Scientist: Which surface of this peptidase M15B domain-containing protein does the 65-residue minibinder cover?

Target: MSAMLLTACQESKTPGEIKGTTQSDKKETLQVKEKQEATTHHKEIKDGITYIDGILIVNKDIGLPKTYHPDVSQVANQHLNELIAAGHEEGLNFVLRSAFRSYETQTSLYNQYVTRDGQKKADTYSARPGHSEHQTGLAFDLGNIEGTDDFMESFEDTKEGEWLKSHAHEYGFIIRYPKGKTDITGYQYEPWHLRYLGKPTAEKVYESGLTLEEYLGLK

Starting binder: MKTEEKIKILEDYLFFLEILKILAQDSSDREQAEILTKKLIEAKEKGDFEELKKLNKKVDVFFRK

Colleague: One face of a target helix and the neighbouring loops and strands. The binder's first helix lies against Leu109 and Gln112, its second meets Arg97 to Arg101, and its third runs past Phe151 toward Glu190. Residues we number above 65 are the target's; the rest are the binder's. Every structure and binding effect here is computed, not measured.

Scientist: Phe15 rests against Gln112, Tyr113 and Arg116. Verdict on phenylalanine 15 to valine?

Colleague: Strongly detrimental, by prediction. Valine only grazes Gln112, and Ile19 and Ile22 lose Leu109, suggesting that the ring helps seat the first helix. The starting design remains the incumbent, our best so far.

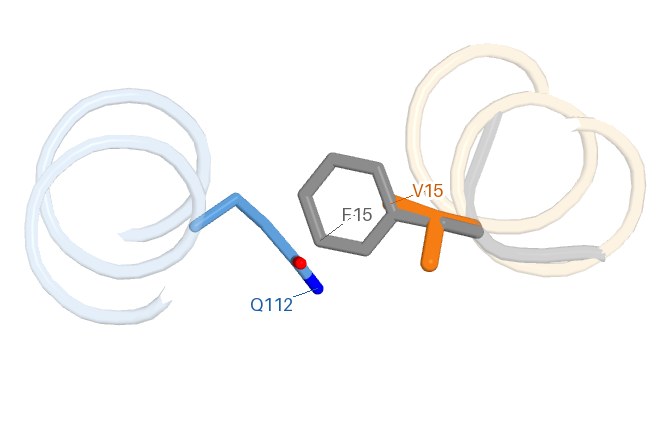
Phenylalanine 15 to valine near Gln112, with the old side chain gray, the new orange and target residues blue. Here and below, any dashes link polar atoms that lie close in one sampled model; the discussion ignores those that don't recur across predictions.

Scientist: What's the verdict on phenylalanine 15 to tyrosine, against that same patch?

Colleague: Neutral, with predicted binding about unchanged. Tyrosine still lies on Gln112 and Arg116, so either ring seems adequate. Ties leave the incumbent in place.

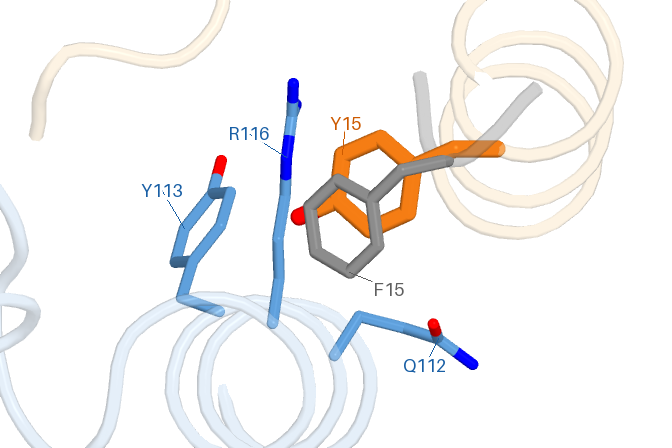
Phenylalanine 15 to tyrosine, beside Gln112, Tyr113 and Arg116.

Scientist: Terminal Lys65 forms salt bridges with Asp141 and Glu190. Is lysine 65 to histidine a help, a hindrance or neither?

Colleague: Neither, as modelled. Histidine loses the bridges but hydrogen-bonds to Glu190 and keeps the backbone bonds to Arg101 and Ser132, which may suffice.

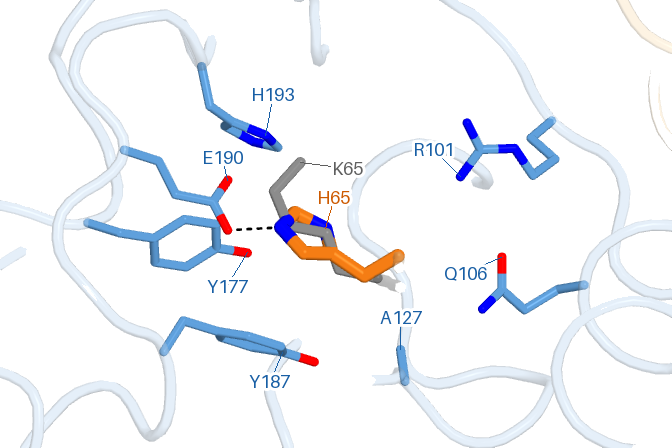
Lysine 65 to histidine, among Tyr177, Tyr187 and Glu190.

Scientist: Next to that lysine, Arg64 contacts Tyr125, Ser126 and Ala127. Up, down or flat: binding after arginine 64 to methionine plus lysine 65 to arginine?

Colleague: Flat, in the prediction. Met64 keeps Tyr125 and the backbone bond to Ala127, while Arg65 preserves the salt bridges, so the essentials apparently survive.

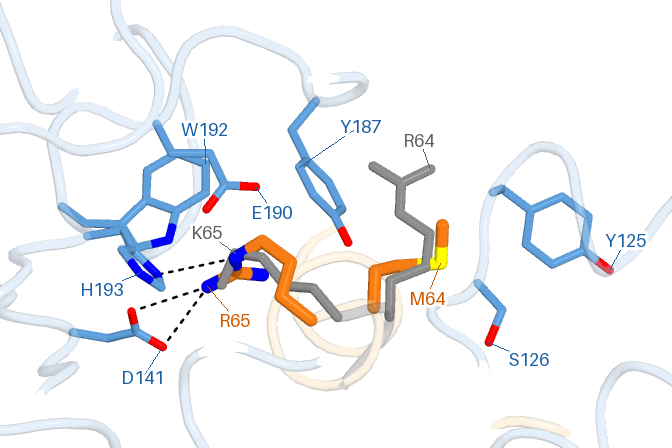
Arginine 64 to methionine and lysine 65 to arginine, near Tyr125, Asp141 and Glu190.

Scientist: Say what arginine 64 to phenylalanine, on that Tyr125 stretch, does to the interaction.

Colleague: Nothing notable; it's predicted to hold. The ring leans on Tyr125, and a new salt bridge from Asp60 to Arg116 may offset the lost hydrogen bonds.

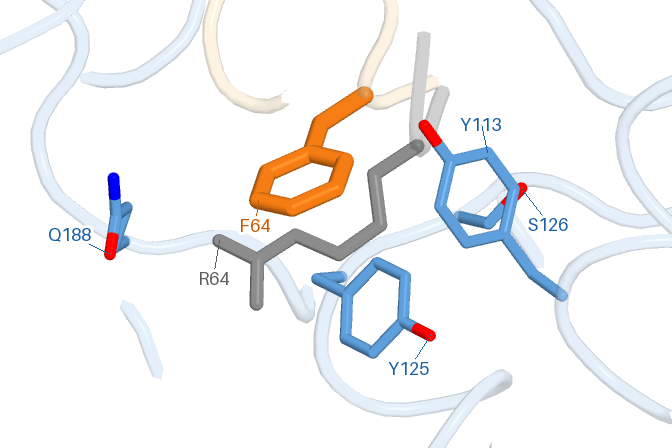
Arginine 64 to phenylalanine, beside Tyr125 and Ser126.

Scientist: Back where Phe15 covers Gln112, Tyr113 and Arg116, is the phenylalanine 15 to isoleucine mutant likely to gain or lose affinity?

Colleague: It's expected to lose affinity. Isoleucine finds no lasting contact, and Ile19 comes off Leu109. Hydrophobicity without the ring's reach seems insufficient.

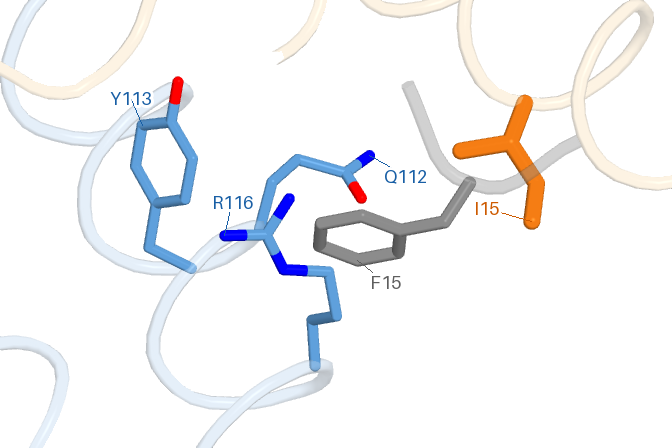
Phenylalanine 15 to isoleucine, with Gln112, Tyr113 and Arg116.

Scientist: Along from that ring, Ile22 sits against Ser108, Leu109 and Gln112. Verdict on phenylalanine 15 to tyrosine with isoleucine 22 to alanine?

Colleague: Detrimental, as computed. Ala22 misses Gln112, the binder shifts, and Asp26 trades its hydrogen bonds with Ser102 and Thr105 for His69. Since tyrosine alone is neutral, the lost bulk at 22 is the likelier cause.

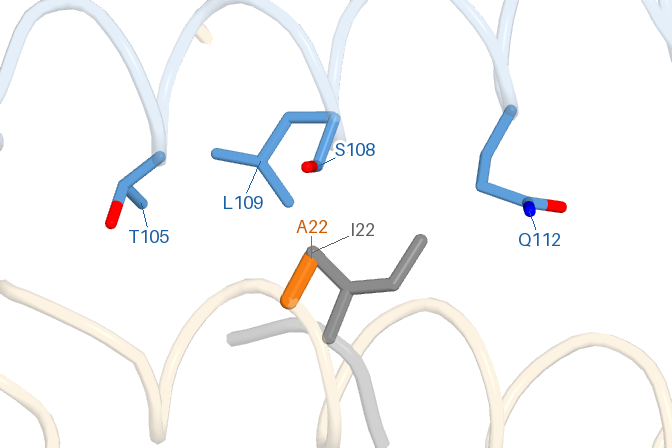
Isoleucine 22 to alanine, facing Ser108, Leu109 and Gln112.

Scientist: What's the verdict on lysine 65 to threonine, replacing the partner of Asp141 and Glu190?

Colleague: Neutral for predicted binding. Threonine hydrogen-bonds to Glu190 and still touches Tyr177 and Tyr187, so positive charge looks optional here.

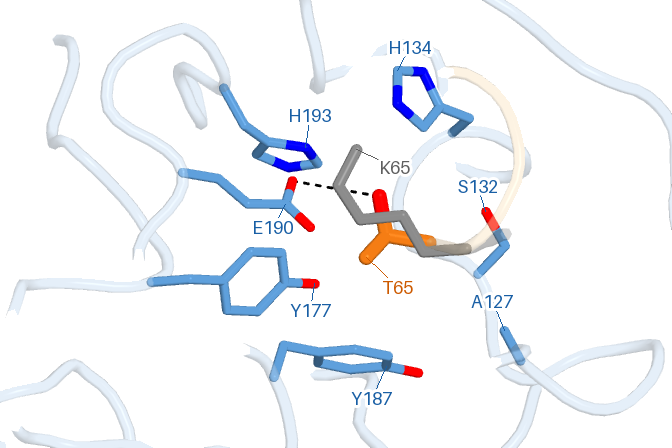
Lysine 65 to threonine, among Tyr177, Tyr187 and Glu190.

Scientist: Phe15 touches the positively charged Arg116. Is phenylalanine 15 to aspartate a help, a hindrance or neither?

Colleague: A predicted hindrance. Aspartate merely brushes Gln112 and forms no bridge to Arg116. It is probably too short and polar to replace the ring.

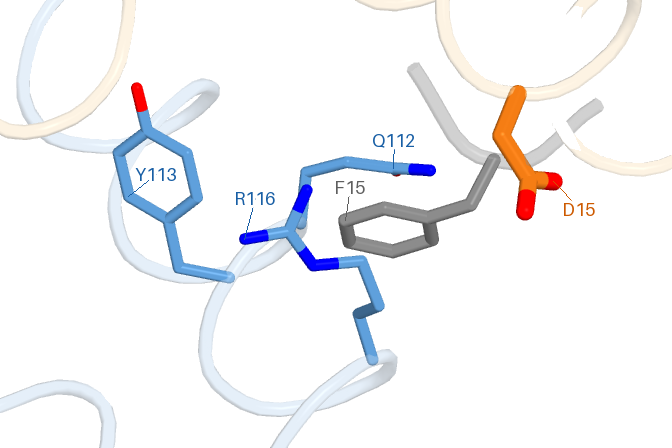
Phenylalanine 15 to aspartate, with Gln112, Tyr113 and Arg116.

Scientist: Up, down or flat after isoleucine 22 to lysine, over Ser108, Leu109 and Gln112?

Colleague: Predicted binding goes down. Lysine keeps Ser108 and Gln112 but loses Leu109. A flexible, charged side chain probably suits this partly hydrophobic spot poorly.

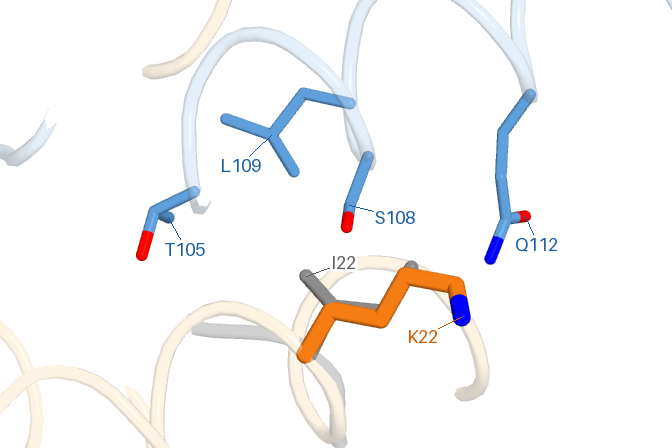
Isoleucine 22 to lysine, facing Ser108, Leu109 and Gln112.

Scientist: Gln32, on the second helix, hydrogen-bonds to Arg97. Say what glutamine 32 to tyrosine does.

Colleague: It tightens the modelled interaction. Tyrosine lies against both Arg97 and Phe151, and Leu23 gains contact with Arg101. A broad ring against arginine and an aromatic neighbour plausibly outweighs the hydrogen bond. This mutant becomes the incumbent.

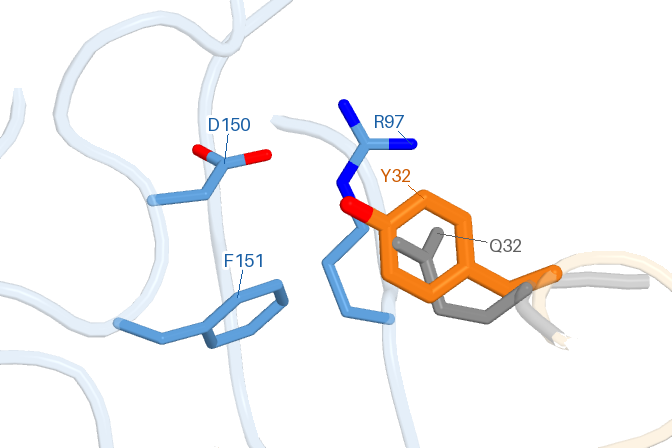
Glutamine 32 to tyrosine, beside Arg97 and Phe151.

Scientist: Val61, on the third helix, touches Phe151 and Trp192. Should valine 61 to isoleucine gain or lose affinity?

Colleague: Likely neither; predicted affinity holds. Isoleucine keeps Trp192 and loses Phe151, while Lys54 picks up Met152, perhaps an even trade.

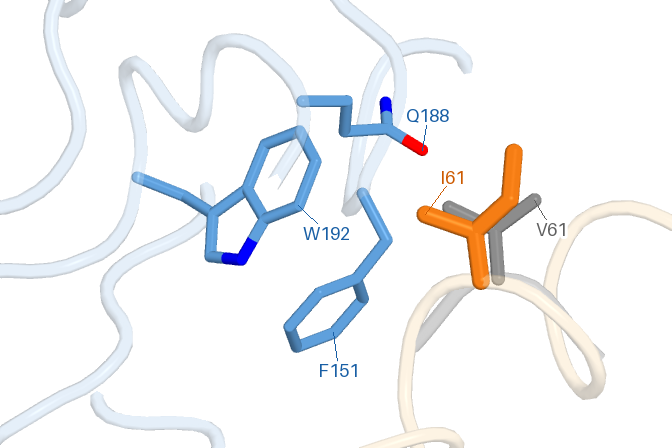
Valine 61 to isoleucine, near Phe151 and Trp192.

Scientist: Verdict on phenylalanine 15 to serine, at the Gln112, Tyr113 and Arg116 patch?

Colleague: Detrimental, by prediction. Serine hardly reaches Arg116, and Ile19 loses Leu109. Phe16 now meets Arg116 but apparently cannot compensate.

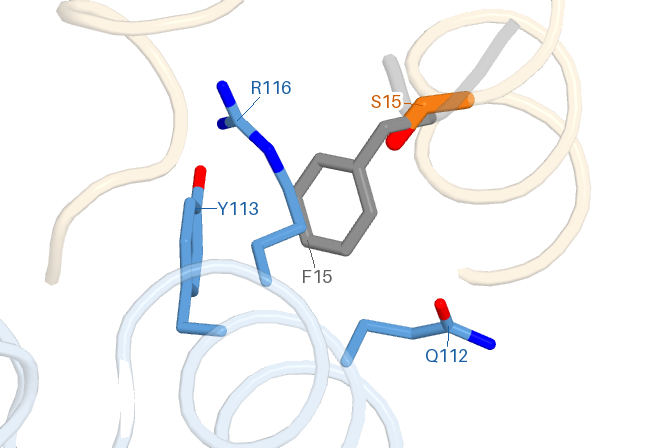
Phenylalanine 15 to serine, with Gln112, Tyr113 and Arg116.

Scientist: The incumbent's Phe62 nestles against Arg97, Ser98 and Phe151. What's the verdict on phenylalanine 62 to tryptophan?

Colleague: Neutral; computed binding is about the same. Tryptophan retains only Phe151, so that aromatic contact may be enough.

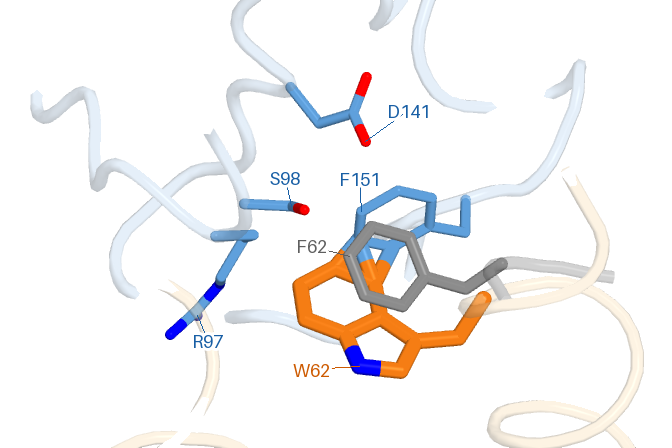
Phenylalanine 62 to tryptophan, near Arg97, Ser98 and Phe151.

Scientist: Lys54 has no stable partner, and Lys58 hydrogen-bonds to the Gly147 backbone. Is lysine 54 to histidine with lysine 58 to isoleucine a help, a hindrance or neither?

Colleague: A predicted help, and both swaps join Tyr32 in the incumbent. His54 hydrogen-bonds to the Thr148 backbone and rests on Thr148 and Met152, Ile58 skims that loop, and Lys57 gains Met152. The loop may fit more snugly, but neither swap can be credited alone.

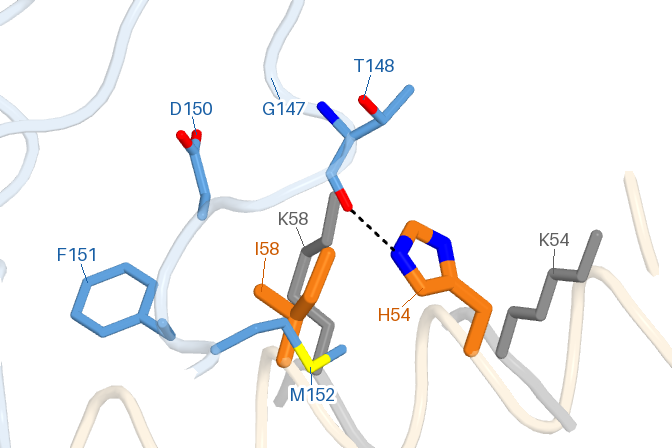
Lysine 54 to histidine and lysine 58 to isoleucine, along Gly147, Thr148 and Met152.

Scientist: Ile22 still touches Ser108, Leu109 and Gln112. Up, down or flat after isoleucine 22 to leucine?

Colleague: Flat, as modelled. Leucine keeps only Ser108, so contacts don't explain why it fares better than lysine. Similar hydrophobic bulk may be what counts.

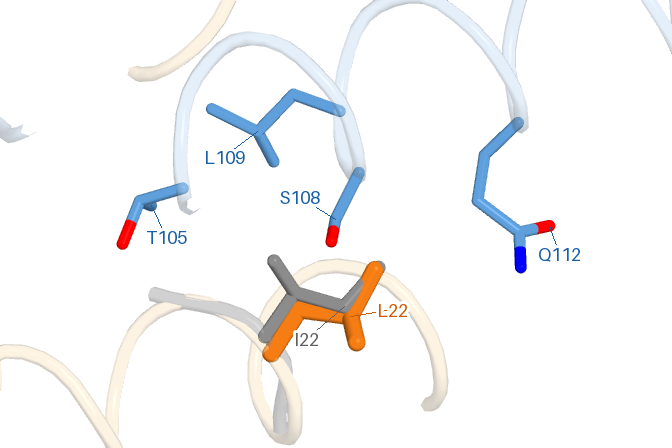
Isoleucine 22 to leucine, facing Ser108, Leu109 and Gln112.

Scientist: Lys57 touches Met152, and Asp60 hydrogen-bonds to Tyr113. Say what lysine 57 to glutamate plus aspartate 60 to glutamate does.

Colleague: Nothing notable is predicted. Glu60 forms a salt bridge with Arg116 and bonds to Tyr113 through its backbone, while Glu57 nearly loses Met152. The effects may cancel.

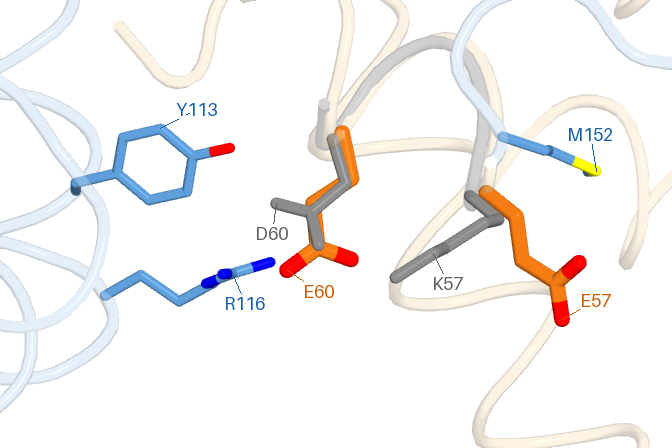
Lysine 57 to glutamate and aspartate 60 to glutamate, near Tyr113, Arg116 and Met152.

Scientist: Phe63 presses against Leu109 and Tyr113. Is the phenylalanine 63 to serine mutant likely to gain or lose affinity?

Colleague: It's expected to gain a great deal, and becomes the incumbent. Serine hydrogen-bonds to Tyr113, as the Asp60 backbone now does too. Perhaps the ring crowds a spot better suited to a small polar group, though the contacts alone hardly explain so large a gain.

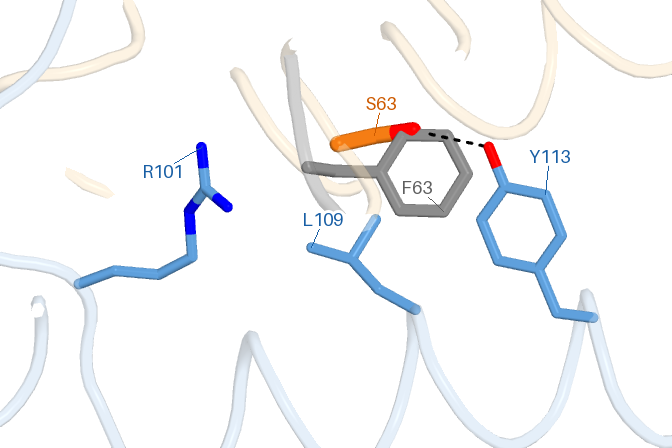
Phenylalanine 63 to serine, near Arg101, Leu109 and Tyr113.

Scientist: Which design ranks best overall?

Colleague: The one carrying Tyr32, His54, Ile58 and Ser63, predicted to bind far better than the start: MKTEEKIKILEDYLFFLEILKILAQDSSDREYAEILTKKLIEAKEKGDFEELKHLNKIVDVFSRK

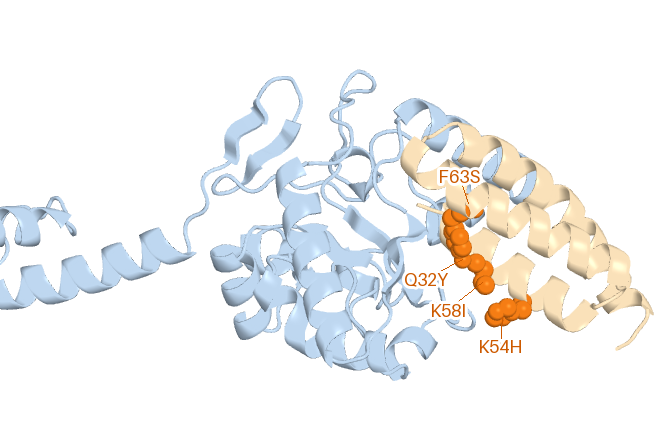
The final complex, with the target pale blue, the binder pale orange and side chains that differ from the start as orange spheres.

Scientist: So what does this target want from a binder?

Colleague: Against the target helix, the predictions favor an aromatic ring at binder position 15, isoleucine or leucine at 22, and serine at 63 to bond with Tyr113. They also favor tyrosine at 32 against Arg97 and Phe151, and His54 together with Ile58 by the Met152 loop. Asp26 and Asp29 supply polar contacts, though no swap tests them. Positions 61 and 62 tolerate somewhat larger hydrophobic residues, and 64 and 65 accept varied side chains despite their extensive contacts. What the predictions argue against is valine, isoleucine, aspartate or serine at 15, and lysine or probably alanine at 22.